Side-chain substitutions in a nanobody against a PEP-utilising enzyme mobile domain-containing protein

The target, a protein from the Terrabacteria group or possibly one domain of it: MPVRAEQQTGNTIKGLGASPGRVTATARVLRGPEDFGQMKQGDVLVAAITTPAWTPLFALAAAVVTDVGGPLSHSSIVAREYGVPAVLGTGVATHRIHSGDVITVDGSGGVVTLP

The starting nanobody: QVQLQESGGGLVMTGGSLRLSCAVSGRTSSVLLMAWFRQAPGKEREFVSGMLWDVNVTYSADSVKDRFTISRDKTKNTVYLQMNSLKPEDTAVYYCAAGTPRGYVRMDDPDTYDYWGQGTQVTVSS

Predicted complex (target, then binder):
Amino acid sequence: MPVRAEQQTGNTIKGLGASPGRVTATARVLRGPEDFGQMKQGDVLVAAITTPAWTPLFALAAAVVTDVGGPLSHSSIVAREYGVPAVLGTGVATHRIHSGDVITVDGSGGVVTLP
Amino acid sequence: QVQLQESGGGLVMTGGSLRLSCAVSGRTSSVLLMAWFRQAPGKEREFVSGMLWDVNVTYSADSVKDRFTISRDKTKNTVYLQMNSLKPEDTAVYYCAAGTPRGYVRMDDPDTYDYWGQGTQVTVSS
């Protein structure tokens, strides 16, 4: 199956606006459970994909951004349940965003704005 | 529905250590957050350290983060606060708190927590 290369340039990343809201906060890119301790209160949680083990982090996350995720994904369901803005399925978030970056997540519009 | 009981407080010399325990009982499966707060006479209750119950994510106030460590034992339903290098300014009543959030919360906000223990006194003498 061909993998569509994400062709996003400039200071924005587009994805699925899975949960509404707009927030500007510090990004934290987590690769897996071993990185959970790096999460800080009010960070934007940035991950390739999330699973049920990640659910407690959503209570601390100002927003969630993922590379992979559709409308029925774990990230989409939990973000909506918790009322956390989310942009999912970006394809590139974990590569374009670095921990410590201040980013704006528009979960209503499906857009992440980089510094 | 959740009951919290602190223990382990007492009198200790400057530079000493104490370990506080908080036994959690009742409907413990609903607890997502645990924290320690403290209150010195005439001051507001302040956040000391907190953690997510299900995963080992912890946060501590800057004033204590190099000296205090929060931990838990899920099999005993108990939360601990290991306090090292104690100073007279650490003198306070220490409270255990438990939260059952249904969305985004601030761990250092007392309003995040639904259940509170009665407190245990820690006194650090010169």

The site combines hydrophobic target residues on helices (Phe36, Pro56, Leu57, Ala59, Leu60) with loop residues, including the polar Gln41. The nanobody meets it with its CDR2 and CDR3 loops. Numbering is sequential along each chain and follows no antibody scheme.

Every verdict on binding is computed from predicted structures, and nothing is measured. Each trial alters the best nanobody so far, called the template, and is compared with it.

1. Problem: What does Val57Gly in CDR2 do? Solution: It brings a large predicted loss. Valine rests against target Phe36, and with glycine the nanobody cannot be placed reliably. Removing the side chain probably uncovers hydrophobic surface and may also loosen the backbone.

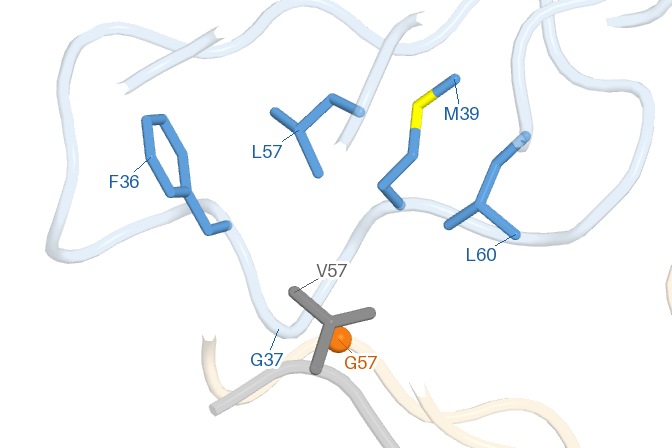
Val57Gly near target Phe36, Met39 and Leu60, with the old side chain gray, the new one orange and target residues blue. Throughout, dashed lines are the polar contacts of just the one model drawn; the text counts only contacts that most of the models share.

2. Problem: How do Leu52Phe and Val57Ser fare together in CDR2? Solution: The calculation strongly disfavors them. In the template, Leu52 lies against target Pro56, Leu57 and Leu60, and Val57 against target Phe36. The variant has no dependable binding geometry. Extra bulk at 52 or a polar hydroxyl at 57 could each disturb this greasy patch.

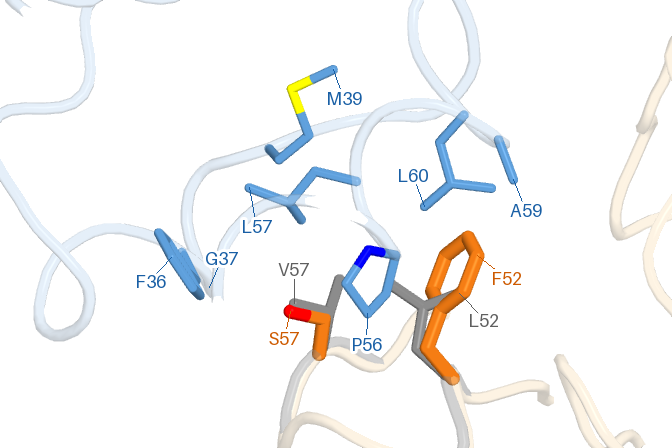
Leu52Phe and Val57Ser laid onto the template's pose, near target Phe36, Pro56, Leu57 and Leu60.

3. Problem: What about Leu52Phe alone? Solution: It is predicted to be severely damaging. Even with nanobody Val57 intact, the binding mode becomes uncertain. A rigid aromatic ring probably fits poorly where leucine nestles among target Pro56, Leu57 and Leu60.

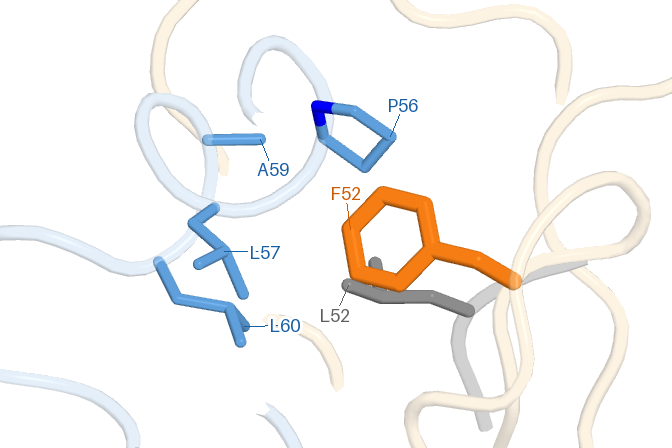
Leu52Phe beside target Pro56, Leu57, Ala59 and Leu60.

4. Problem: What follows from Tyr104Lys with Asp114Glu, both in CDR3? Solution: The modelled interface improves greatly, and this variant becomes the template. Tyrosine hydrogen-bonds to target Gln41 and covers Gly42, Leu60, Ala61 and Ala62; lysine instead makes a main-chain hydrogen bond with the backbone of target Tyr82. Nanobody Val31 reaches target Pro56, while nanobody Val105 gives up its backbone bond to target Gln41. Neither residue at 114 holds a steady contact, so a resettling of the loop around 104 is the likelier explanation, although the substitutions are not tested separately.

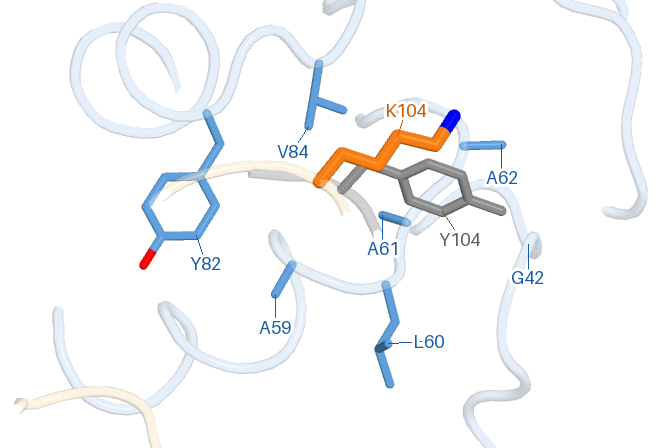
Tyr104Lys among target Gly42, Leu60, Ala61, Ala62, Tyr82 and Val84.

5. Problem: How does CDR3 respond to Lys104Phe plus Asp108Tyr? Solution: The predicted loss is large. The template's Lys104 bonds to the backbone of target Tyr82, and its Asp108 grazes target Gln41. No trustworthy complex emerges for the variant. A ring at 104 may oppose the new loop arrangement, but the added bulk and lost charge at 108 could also be responsible.

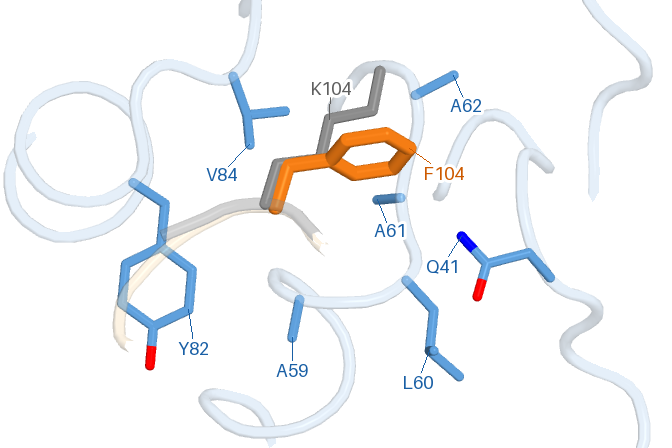
Lys104Phe near target Gln41, Leu60, Tyr82 and Val84.

6. Problem: What happens when Leu52Val shortens a CDR2 side chain? Solution: The modelled interface deteriorates sharply. Valine still meets target Pro56 and Leu60 but no longer reaches Leu57. The contact of nanobody Val31 with target Pro56 also disappears, as does the bond from nanobody Lys104 to target Tyr82. Leucine's length may therefore help set how the whole nanobody sits.

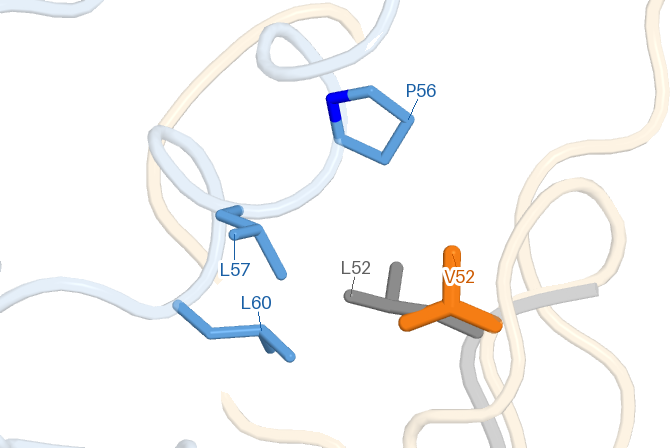
Leu52Val beside target Pro56, Leu57 and Leu60.

7. Problem: What is the effect of Arg102Ile in CDR3? Solution: It is heavily disfavored by the calculation. Arginine only brushes target Glu81 and Tyr82, and isoleucine has no lasting contact. Nanobody Val57, Tyr59 and Val105 gain contacts with target Leu60, Gln41 and Ala59, respectively, while nanobody Val31, Leu52 and Lys104 lose theirs with target Pro56, Leu57 and Tyr82. A positive charge near the acidic Glu81 may help orient the loop.

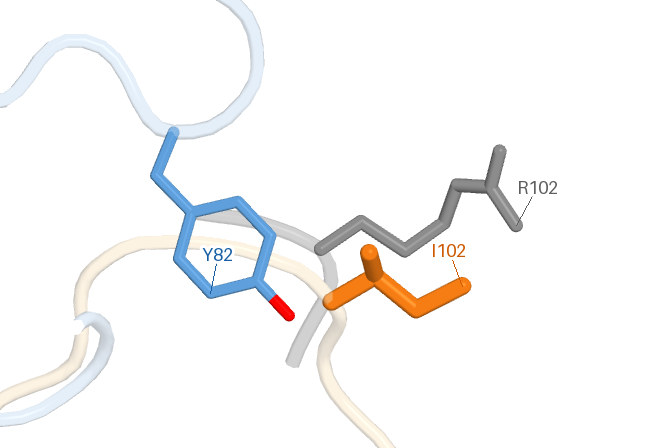
Arg102Ile near target Tyr82.

8. Problem: And Arg102Leu, which branches farther from the backbone than isoleucine? Solution: This too gives a large predicted loss. Leucine loses arginine's light touch on target Glu81 and Tyr82, and the surrounding contacts shift just as they do with isoleucine. That points to the missing charge or reach rather than to branching.

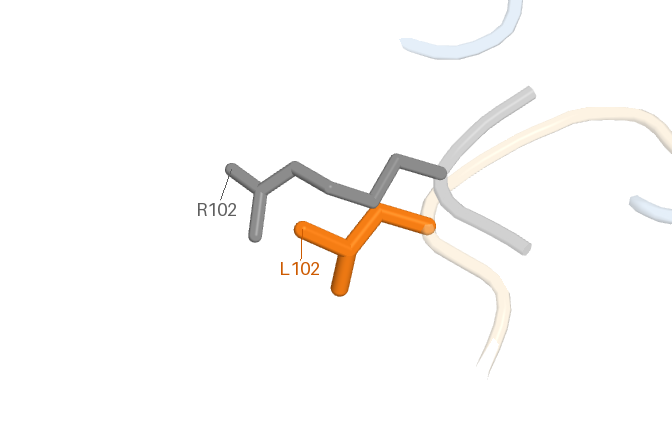
Arg102Leu, with no target residue close enough to be drawn.

9. Problem: How does the aromatic substitution Arg102Trp compare with the template? Solution: It is predicted to be highly damaging. Despite its size, tryptophan finds no stable partner. Nanobody Val105 settles against target Ala59, but the same contacts with target Pro56, Leu57 and Tyr82 vanish. Bulk apparently cannot replace a flexible, positively charged side chain here.

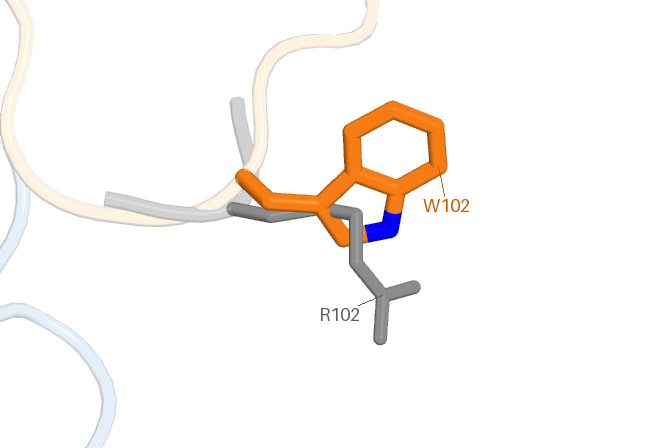
Arg102Trp, with no target residue within drawing distance.

10. Problem: What comes of adding a carbon in CDR3 through Val105Ile? Solution: The modelled interface deteriorates greatly. Isoleucine keeps valine's backbone hydrogen bond with target Ala59 and adds packing against Ala59 and Leu60. However, nanobody Leu52 leaves target Leu57, and nanobody Lys104 loses its bond to target Tyr82. The larger group may wedge the loop out of position, so more local contact need not help the whole.

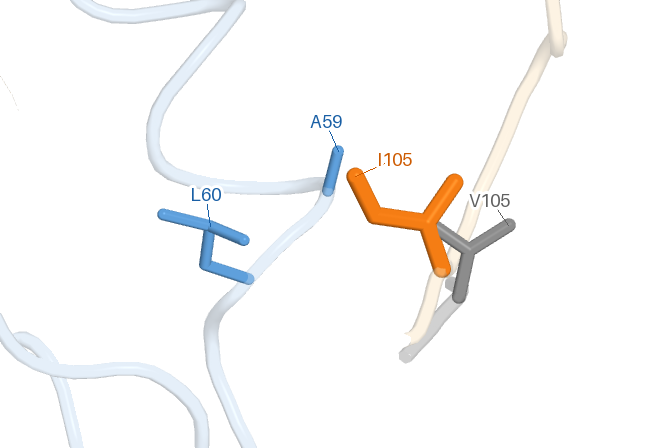
Val105Ile beside target Ala59 and Leu60.

11. Problem: Where does Gly103Lys in CDR3 lead? Solution: It yields a predicted gain and joins the template. Both glycine and lysine merely skim target Ala59 and Tyr82, so direct contacts do not explain the result. Nanobody Leu32 replaces Val31 on target Pro56, nanobody Met107 adds packing against target Gln41, and nanobody Leu52 parts from target Leu57. Replacing glycine may restrict the loop to a more suitable shape.

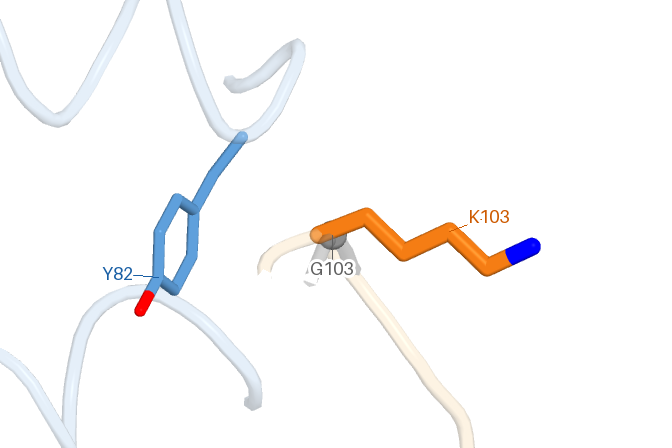
Gly103Lys near target Tyr82.

12. Problem: What if Leu52Ile in CDR2 accompanies Val105Ile in CDR3? Solution: The pair is strongly disfavored by the calculation. The template's Leu52 sits on target Pro56 and Leu60, and its Val105 bonds to the backbone of target Ala59. The variant's placement is too uncertain to read contacts from. Trial 10 makes Val105Ile a suspect without clearing Leu52Ile.

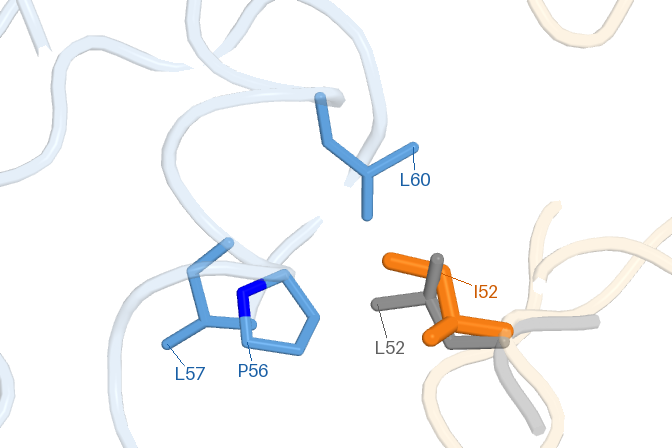
Leu52Ile beside target Pro56, Leu57 and Leu60.

13. Problem: What do Lys103Arg and Asp108Glu, which both preserve charge, do in CDR3? Solution: They are predicted to be advantageous, and both enter the template. Arginine, like lysine, makes only glancing contact with target Ala59 and Tyr82. Glutamate, a carbon longer than aspartate, turns a faint contact with target Gln41 into a hydrogen bond, and nanobody Arg102 now lies against target Tyr82. The extra reach at 108 is a plausible cause, but either substitution may contribute.

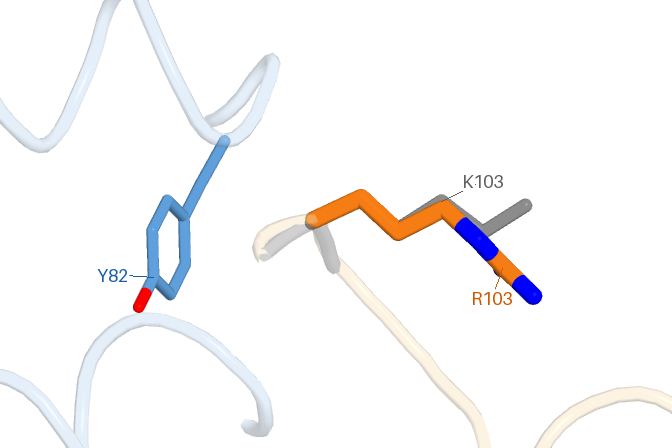
Lys103Arg near target Tyr82.

14. Problem: How does Leu52Ile fare by itself? Solution: The result is a predicted loss. Isoleucine retains target Pro56 and Leu60 and even adds Leu57, yet nanobody Arg102 loses its packing on target Tyr82. Moving the branch toward the backbone may shift the nanobody enough to affect CDR3.

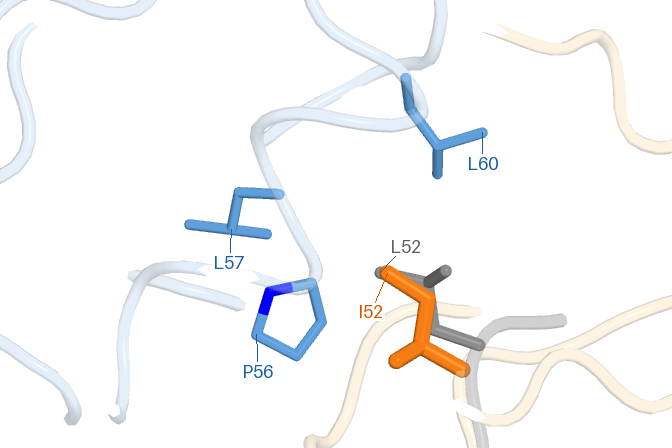
Leu52Ile with target Pro56, Leu57 and Leu60.

15. Problem: What results from combining Arg102Leu and Val105Thr in CDR3? Solution: The modelled interface deteriorates severely. In this template, Arg102 leans on target Glu81 and Tyr82 and forms a salt bridge with Glu81; uncharged leucine hardly reaches either. Threonine preserves the backbone bond with target Ala59 but not valine's packing there, while nanobody Leu33 picks up target Leu60. The lost salt bridge fits trial 8, though polarity at 105 may add to the cost.

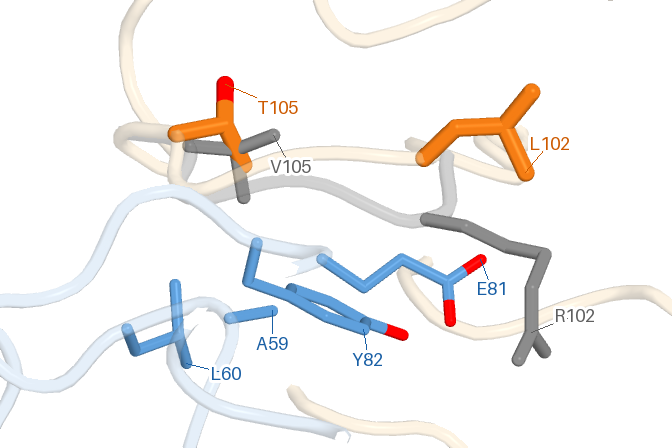
Val105Thr and Arg102Leu near target Ala59, Leu60, Glu81 and Tyr82.

16. Problem: What is the verdict on Val55Trp in CDR2 with Lys104Ser in CDR3? Solution: Together they are predicted to be very damaging. The template's Val55 touches target Phe36, while its Lys104 bonds to target Tyr82 and rests on Val84. The variant finds no convincing orientation. Tryptophan may crowd Phe36, or serine may be too short to reach Val84.

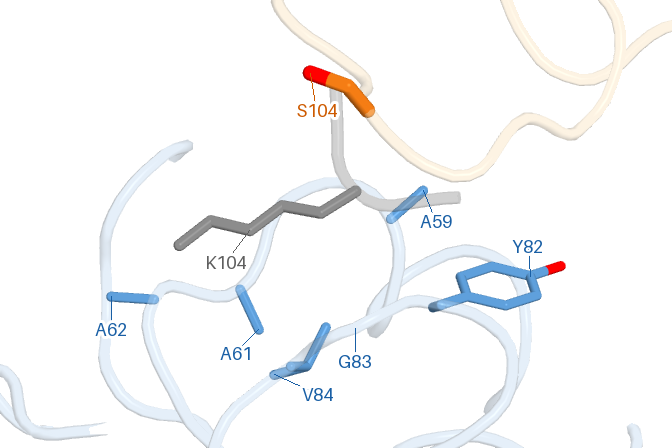
Lys104Ser laid onto the template's pose, near target Ala62, Tyr82, Gly83 and Val84.

17. Problem: Suppose Leu52Ile comes with Glu108Thr in CDR3: what then? Solution: A large predicted loss follows. The template's Leu52 covers target Pro56 and Leu60, and its Glu108 hydrogen-bonds to target Gln41; the variant cannot be positioned with any certainty. Since Leu52Ile alone costs less, threonine probably adds harm, perhaps by falling short of Gln41.

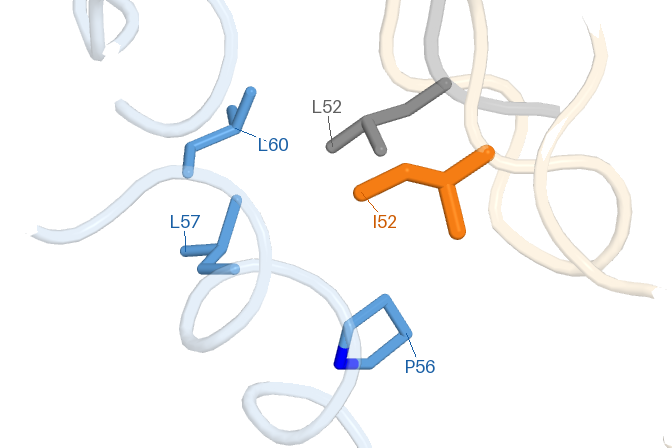
Leu52Ile near target Pro56, Leu57 and Leu60.

18. Problem: How do Tyr59Arg in CDR2 and Val105Thr in CDR3 act together? Solution: The calculation disfavors them by a wide margin. Nanobody Tyr59 only grazes target Gln41, whereas nanobody Val105 engages target Ala59 through both packing and a backbone bond. The variant's contacts cannot be assigned reliably. A hydroxyl may suit that nonpolar spot poorly, but the new charge at 59 is also a candidate.

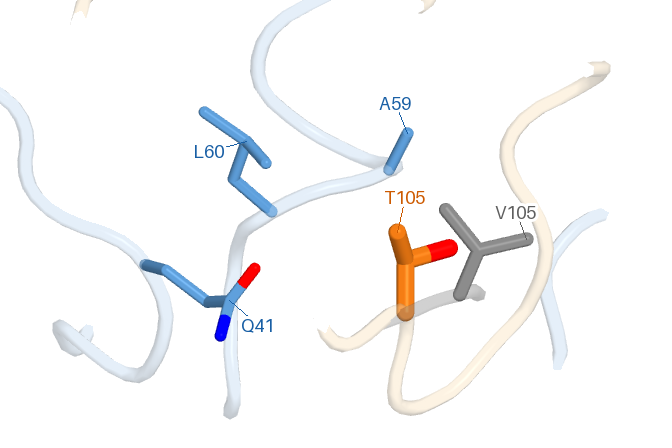
Val105Thr near target Gln41, Ala59 and Leu60.

The best design overall is the template from trial 13, a large predicted gain over the start. Relative to the starting nanobody it carries Gly103Arg, Tyr104Lys, Asp108Glu and Asp114Glu.

Its sequence: QVQLQESGGGLVMTGGSLRLSCAVSGRTSSVLLMAWFRQAPGKEREFVSGMLWDVNVTYSADSVKDRFTISRDKTKNTVYLQMNSLKPEDTAVYYCAAGTPRRKVRMEDPDTYEYWGQGTQVTVSS

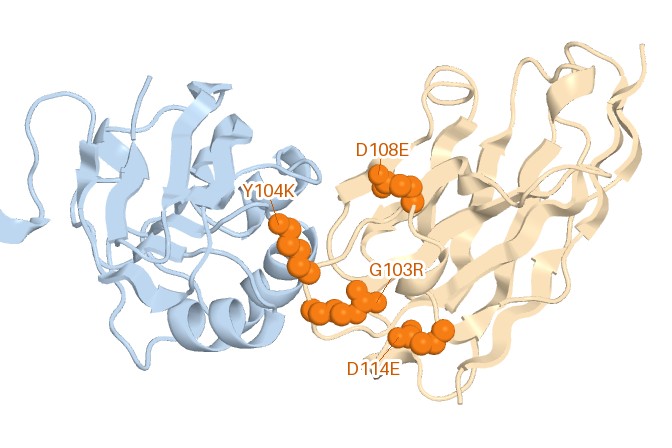
The final complex, with the target pale blue, the nanobody pale orange and side chains that differ from the start as orange spheres.

Against the target's hydrophobic patch, the predictions favor modest aliphatic side chains: nanobody Leu52 on target Pro56 and Leu60, supported by nanobody Leu32, Val55 and Val57 on target Pro56, Phe36 and Met39, respectively. Shape matters, since phenylalanine, valine and isoleucine at 52 are each disfavored, as is glycine at 57.

In CDR3, they favor long, charged side chains around a small hydrophobic one. Nanobody Arg102 meets target Glu81 and Tyr82, nanobody Lys104 and Val105 bond to the target backbone at Tyr82 and Ala59, and nanobody Arg106, Met107 and Glu108 gather around target Gln41. A basic residue is preferred to glycine at 103, despite little direct contact. The calculations argue against hydrophobic replacements at 102 and isoleucine at 105. They also caution against phenylalanine or serine at 104, threonine at 105, and tyrosine or threonine at 108, although these appear only alongside other substitutions.